Q: The target is Group-specific protein, with this sequence: MNHFVLNAFIDRETKVGYSKGDMYESNDSERIAFLIEKGFLKGNKEISTFPKHTGGGWYELSNGEKVQGKEEAMSAEQSLRGNES

The starting design is a 93-residue minibinder: SLLNFSPAEEARLKKKLKKLLAALADEETDIAYSEVATNPKLARKMRRILRKEFGNATDKDIDTFIKNLGKSETGEELFNAFKKFMRAVRANQ

The predicted pose of the binder on its target:
């Protein structure tokens, strides 16, 4: 499952620094719930699904568009959600 | 840009930055970047890590990096802060 990083943090489990706008990927639903509660991750099923990796470095956005590149896809999805409030 | 490094140099710097953050990591607590600058225990730990890795870094440059790390939210902001620190370290050689 993928969730948007809202606030930059160092993950105690992976020891990885995540920045705002990164995608946090995990199958540990309890860990995800904790990070959402603390305000590090965004808690929205629609957001957690997109951008969706579709193969070959391509990602599908929540509006159905496909974008090449993980960083480009994350920026585009963030703009879609920021504009719609 | 003020922070010009070659692509190969940037890749090495990103790996080094990743290792520095991993060294700061705590097994019991997730750490907000802002806490590194505002929590004295975390600031002291990060200062120790930076002194060990960059023996020629001045206290001023280390403290500036820690402050800028605490203000960083995006990967671009953090990496720019780190590149500025590395330019200061190079100048001390």
């Amino acid at each position: 499952m993928n969730h948007f990083v809202l606030n930059a943090f160092i993950d105690r489990e992976t020891k990885v620094g995540y920045s705002k706008g990164d995608m946090y990927e995990s199958n540990d639903s309890e860990r995800i719930a904790f990070l959402i509660e603390k305000g590090f991750l965004k808690g929205n099923k629609e957001i957690s699904t997109f951008p969706k990796h579709t193969g070959g470095g391509w990602y599908e956005l929540s509006n159905g568009e496909k974008v090449q590149g993980k960083e480009e896809a994350m920026s585009a999805e963030q703009s879609l959600r920021g504009n719609e409030s | 840009s003020l922070l010009n490094f070659s692509p190969a140099e940037e890749a090495r710097l990103k790996k080094k930055l990743k290792k520095l953050l991993a060294a700061l990591a705590d097994e019991e607590t997730d750490i907000a970047y802002s806490e590194v600058a505002t929590n004295p225990k975390l600031a002291r730990k990060m200062r120790r890590i930076l002194r060990k890795e960059f023996g020629n870094a001045t206290d001023k440059d280390i403290d500036t990096f820690i402050k800028n790390l605490g203000k960083s939210e995006t990967g671009e902001e953090l990496f720019n802060a780190f590149k500025k620190f590395m330019r200061a370290v190079r100048a001390n050689q």

A: All structures and binding outcomes here are predicted from models of the complex, not measured.

Q: The first step makes A22→E in the binder's helix 1 and D26→Q in the following loop. The old residues only graze target K15 and R12, respectively. What happens?

A: The pair is predicted to destabilize the complex greatly and is dropped. The binder can no longer be placed reliably, so there are no new contacts to interpret, and neither change can be singled out.

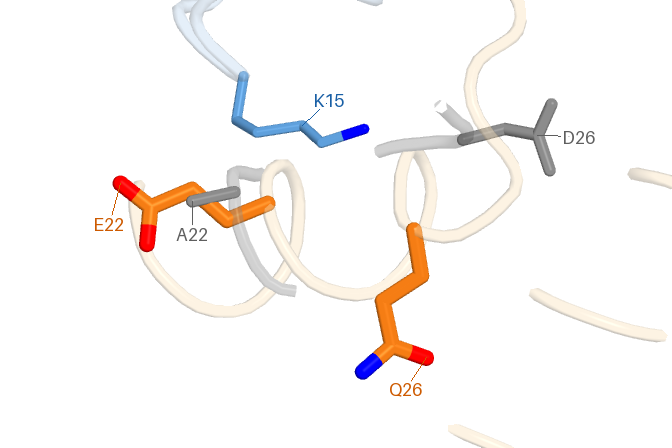
Binder changes A22→E and D26→Q near target K15, with old side chains in gray, new ones in orange and target residues in blue. Dashes in these pictures mark polar contacts in a single prediction; the description keeps to bonds found in a majority of the models.

Q: Binder G75, in helix 5, hydrogen-bonds to target S19 through its backbone. How does G75→R fare?

A: It ranks better and becomes the best design so far. In place of the S19 bond, R75 forms a salt bridge with target D22. The likely gain is a long, positive side chain reaching a carboxylate that glycine cannot.

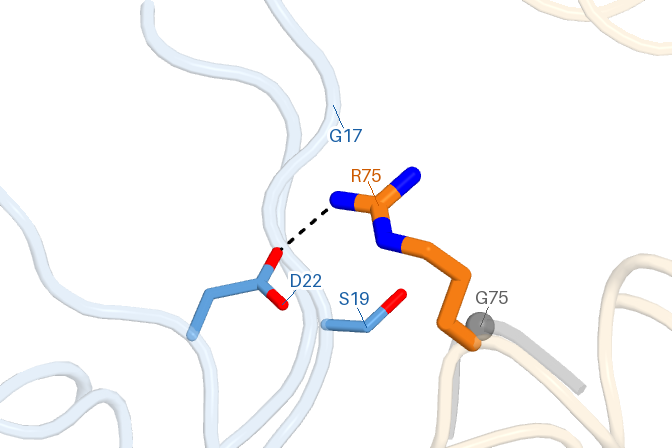
Binder change G75→R with target G17, S19 and D22.

Q: Next come T29→F in a binder loop and Y33→F in helix 2. T29 brushes target R12, while Y33 shares a backbone hydrogen bond with target A8 and rests against A8, F9 and I10. What is the effect?

A: The modelled interface deteriorates, and neither change is kept. F29 still only brushes R12, and F33 retains the tyrosine's contacts while adding target G17. These contacts do not explain the decline.

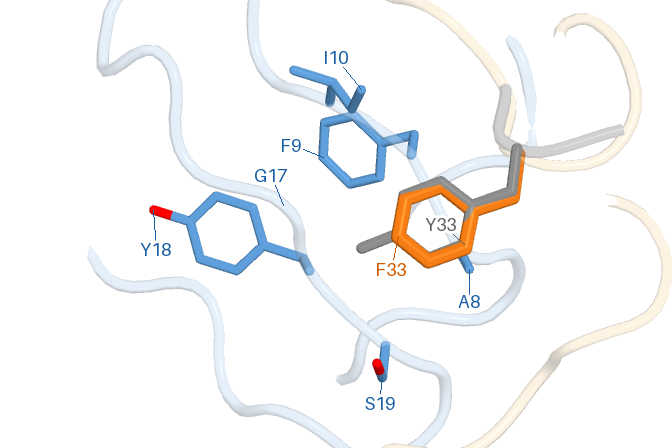
Binder change Y33→F with target A8, F9, I10 and G17.

Q: What about A22→W alone, at the helix 1 alanine that lightly touches target K15?

A: It is predicted to be strongly deleterious, so A22 stays. No dependable binding arrangement emerges. Since the design containing E22 also fares badly, this position may have room only for a small side chain.

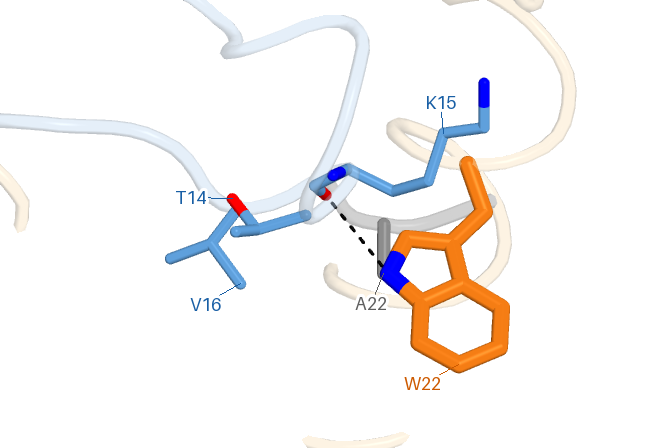
Binder change A22→W with target T14, K15 and V16.

Q: In a binder loop, E73 hydrogen-bonds to the backbone of target A8, lies against K20 and bonds with it backbone to backbone. Its neighbour T74 skims target S19 and K20. What do E73→D and T74→V do?

A: They are predicted to be neutral and are not carried forward. D73 makes the same contacts, and V74 remains peripheral. A shorter acid apparently serves as well, and the backbone bond to K20 needs no particular side chain.

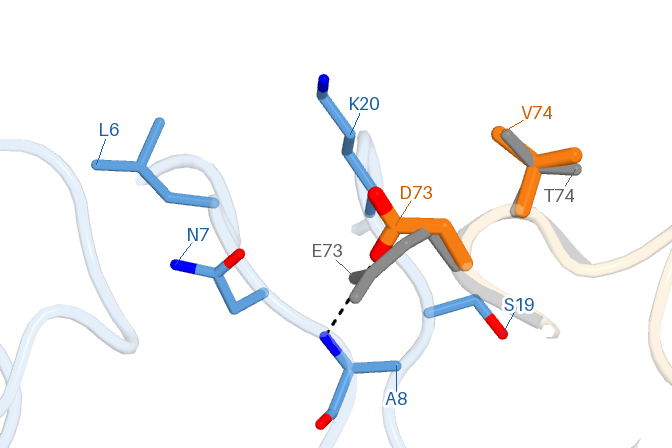
Binder changes E73→D and T74→V with target A8, S19 and K20.

Q: Binder L21, in helix 1, sits against target I10. How does L21→N turn out?

A: The predicted effect is negative, and leucine stays. N21 still meets I10, but a polar amide is probably a poorer partner for that hydrocarbon side chain, which offers no hydrogen bonds to replace those with water.

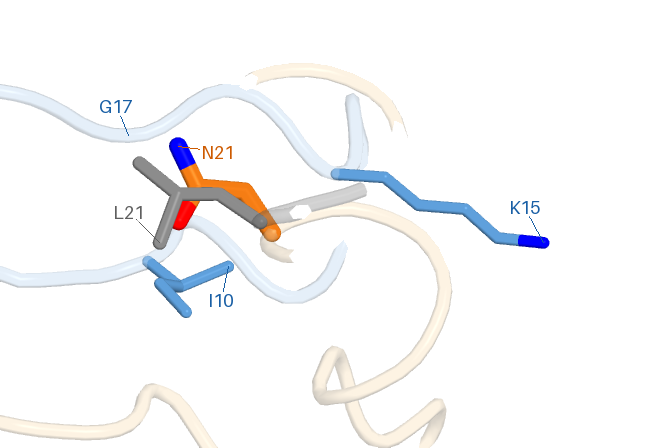
Binder change L21→N with target I10, K15 and G17.

Q: The next step pairs A32→P, at a binder loop residue touching target F40, with F79→M, at a helix 5 residue with no persistent target contact. What follows?

A: The design ranks about the same, and both changes are set aside. P32 still leans on F40, and M79 gains no lasting contact. Proline's nonpolar ring seems to suit the aromatic surface about as well as alanine's methyl group.

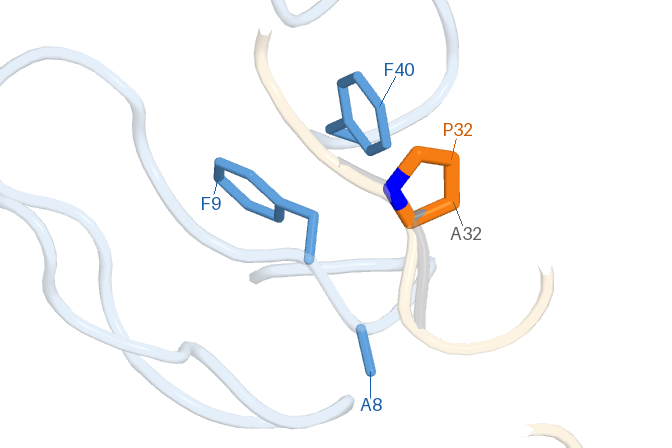
Binder change A32→P with target A8, F9 and F40.

Q: And L24→V with Y33→R? Binder L24, in helix 1, contacts target I10, and Y33 covers target A8, F9 and I10 while bonding to the A8 backbone.

A: The predicted effect is neutral, so the best design so far stands. The shorter V24 hardly reaches I10. R33 keeps the bond and contact with A8 but leaves F9 and I10, instead touching target S19 and hydrogen-bonding to it and to the Y18 backbone. Binder E73 also loses its bond to A8. New polar bonds may offset lost nonpolar contact, though the two changes cannot be separated.

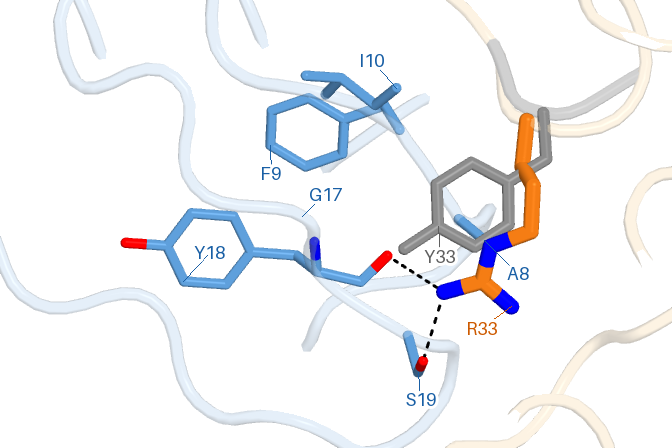
Binder change Y33→R with target A8, F9, I10, Y18 and S19.

Q: Binder loop residue D30 forms salt bridges with target R12 and R31, lies against R12 and bonds to its backbone, all near the like-charged target D11. Binder I31 shares a backbone hydrogen bond with target I10. What comes of D30→E with I31→P?

A: The design ranks far worse and is discarded, with no trustworthy placement on the target. Proline lacks the amide hydrogen used in backbone pairing, and the longer glutamate may fit poorly between the arginines. Either or both could be responsible.

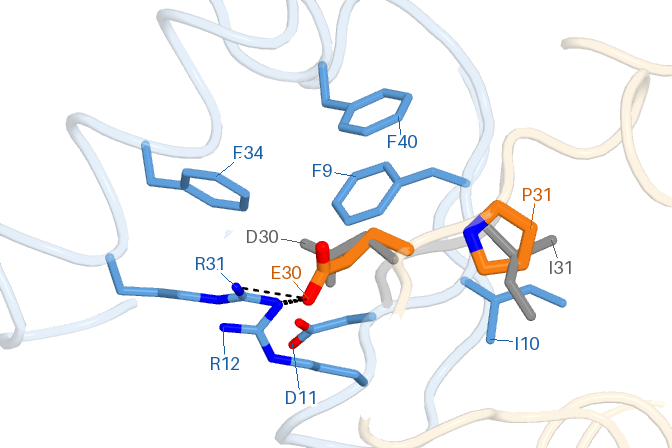
Binder changes D30→E and I31→P with target I10, D11, R12 and R31.

Q: What does A32→P do by itself, where the binder's alanine meets target F40?

A: The modelled interface is essentially unchanged, and the change is not adopted. P32 preserves the F40 contact, again suggesting that either compact, nonpolar residue fits.

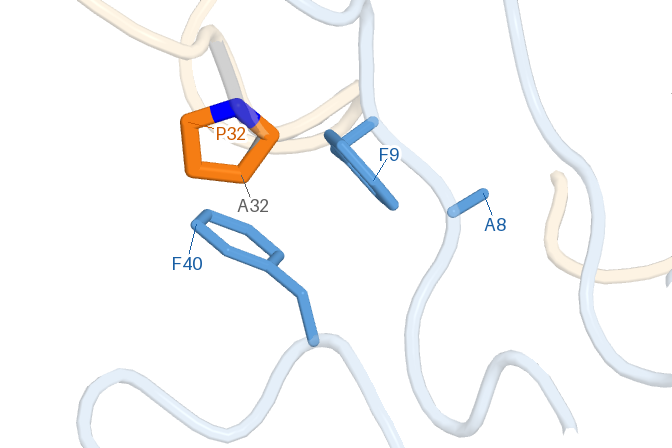
Binder change A32→P beside target A8, F9 and F40.

Q: Now A32→P, at that same F40 contact, comes with L2→P. Binder L2 lies in a loop at the start of the chain and has no regular contact with the target. What is the result?

A: The pair is predicted to stabilize the complex, and both prolines join R75 in the best design so far. P32 rests on F40, while P2 still has no regular partner. Because A32→P alone is neutral, the gain seems to need L2→P, alone or in combination, but the contacts do not show why.

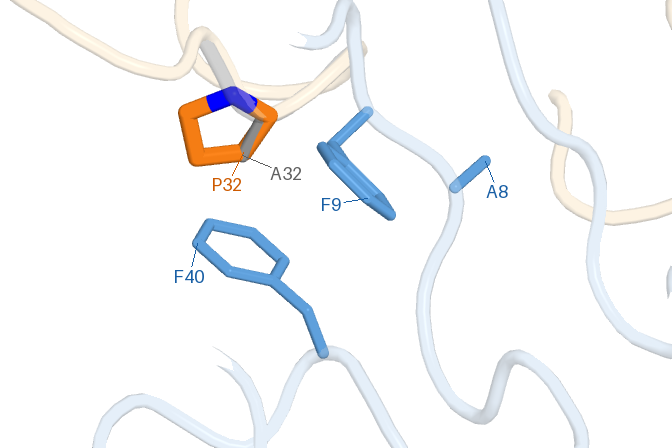
Binder change A32→P shown with target A8, F9 and F40.

Q: In this design, binder Y33 touches target A8, F9, I10 and G17 and keeps its backbone bond to A8. How does Y33→F fare alone?

A: It is predicted to be neutral, and tyrosine stays. F33 holds all those contacts, and binder R75 gains one with target S19. The hydroxyl looks dispensable, which points to T29→F, or the pairing, in the earlier decline, although the surrounding sequence now differs.

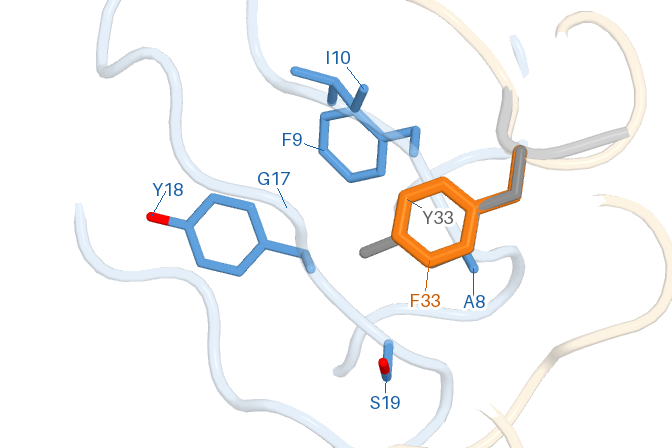
Binder change Y33→F beside target A8, F9, I10 and G17.

Q: Binder A25, in the loop after helix 1, nestles against target K15. What about A25→D?

A: The predicted effect is strongly negative, so alanine remains. The model gives no reliable bound arrangement. An acid might seem a good match for lysine, but this spot may be too tight for aspartate, or the nearby target D11 may repel it.

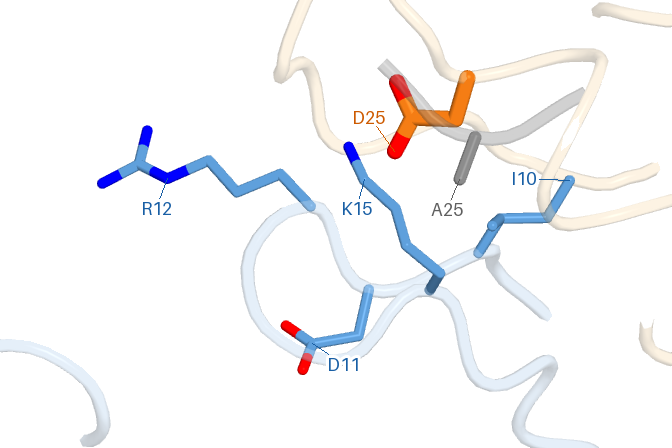
Binder change A25→D with target I10, D11, R12 and K15.

Q: Binder L69, in helix 4, has no sustained contact with the target. Does L69→F make a difference?

A: It ranks about level and is not kept. F69 does not engage the target either, which probably explains why the larger side chain matters little.

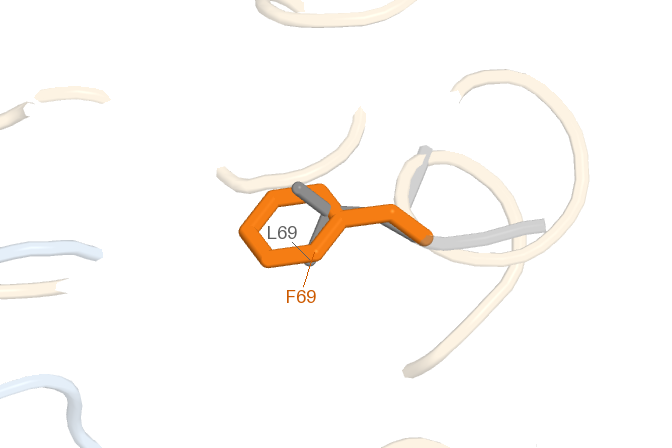
Binder change L69→F, with no target residue close enough to be drawn.

Q: P2→L and R75→G restore starting residues in the binder. P2 has no consistent target contact, and R75 forms the salt bridge with target D22. How does that go?

A: The step is predicted to be deleterious, so P2 and R75 stay. L2 finds no steady partner, and G75 trades the salt bridge for its old backbone bond to target S19. This fits a useful role for the charge pair, though position 2 may contribute too.

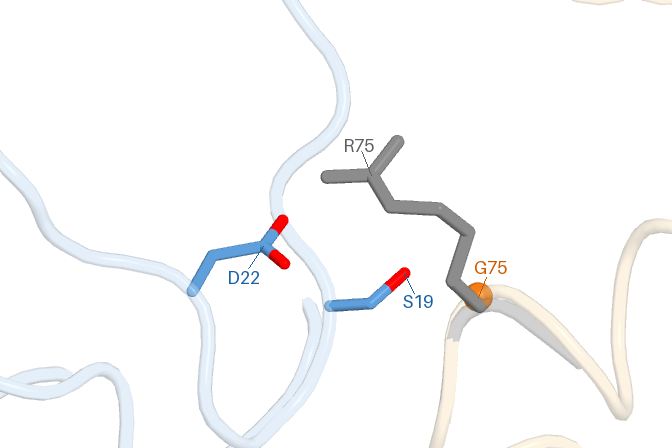
Binder change R75→G with target S19 and D22.

Q: What happens with E73→L, where the binder's glutamate bonds to the backbone of target A8, lies against K20 and shares a backbone bond with it?

A: The predicted effect is neutral, and E73 is retained. L73 keeps only the backbone bond to K20, and binder L21 loses contact with target I10. Meanwhile, binder S72 and Y33 gain hydrogen bonds to the backbones of target A8 and Y18, respectively, which may compensate.

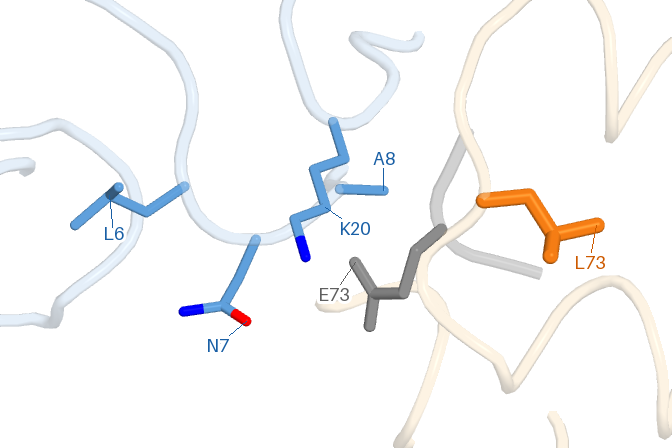
Binder change E73→L with target L6, N7, A8 and K20.

Q: Which design is best overall?

A: The one carrying L2→P, A32→P and G75→R. It ranks far better than the start, and its interface is predicted with confidence. Its sequence is: SPLNFSPAEEARLKKKLKKLLAALADEETDIPYSEVATNPKLARKMRRILRKEFGNATDKDIDTFIKNLGKSETREELFNAFKKFMRAVRANQ

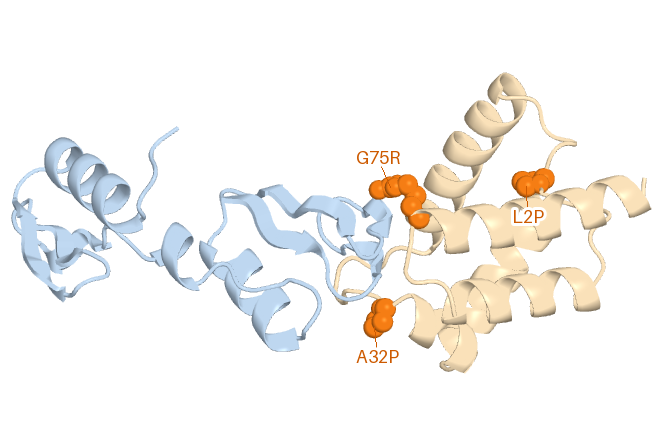
The whole final complex, with the target in pale blue, the binder in pale orange and side chains that differ from the start as orange spheres.

Q: What does this target want from a binder?

A: The predictions favor backbone hydrogen bonds from binder positions 31, 33 and 73 to target I10, A8 and K20, supported by matched charges: aspartate at 30 for target R12 and R31, and arginine at 75 for target D22. They also favor nonpolar cover for I10, on a target strand, from binder L21, L24 and an aromatic residue at 33, though V24 with R33 does about as well. Alanine or proline at 32 suits target F40, and position 73 accepts either acid or leucine. Proline at 2 is favored alongside P32, for reasons the contacts leave open.

In the binder, the predictions argue against polar asparagine at 21 and against F29 paired with F33. They argue most strongly against replacing the small alanines near target K15, whether with tryptophan at 22, aspartate at 25 or E22 paired with Q26, and against combining glutamate at 30 with proline at 31.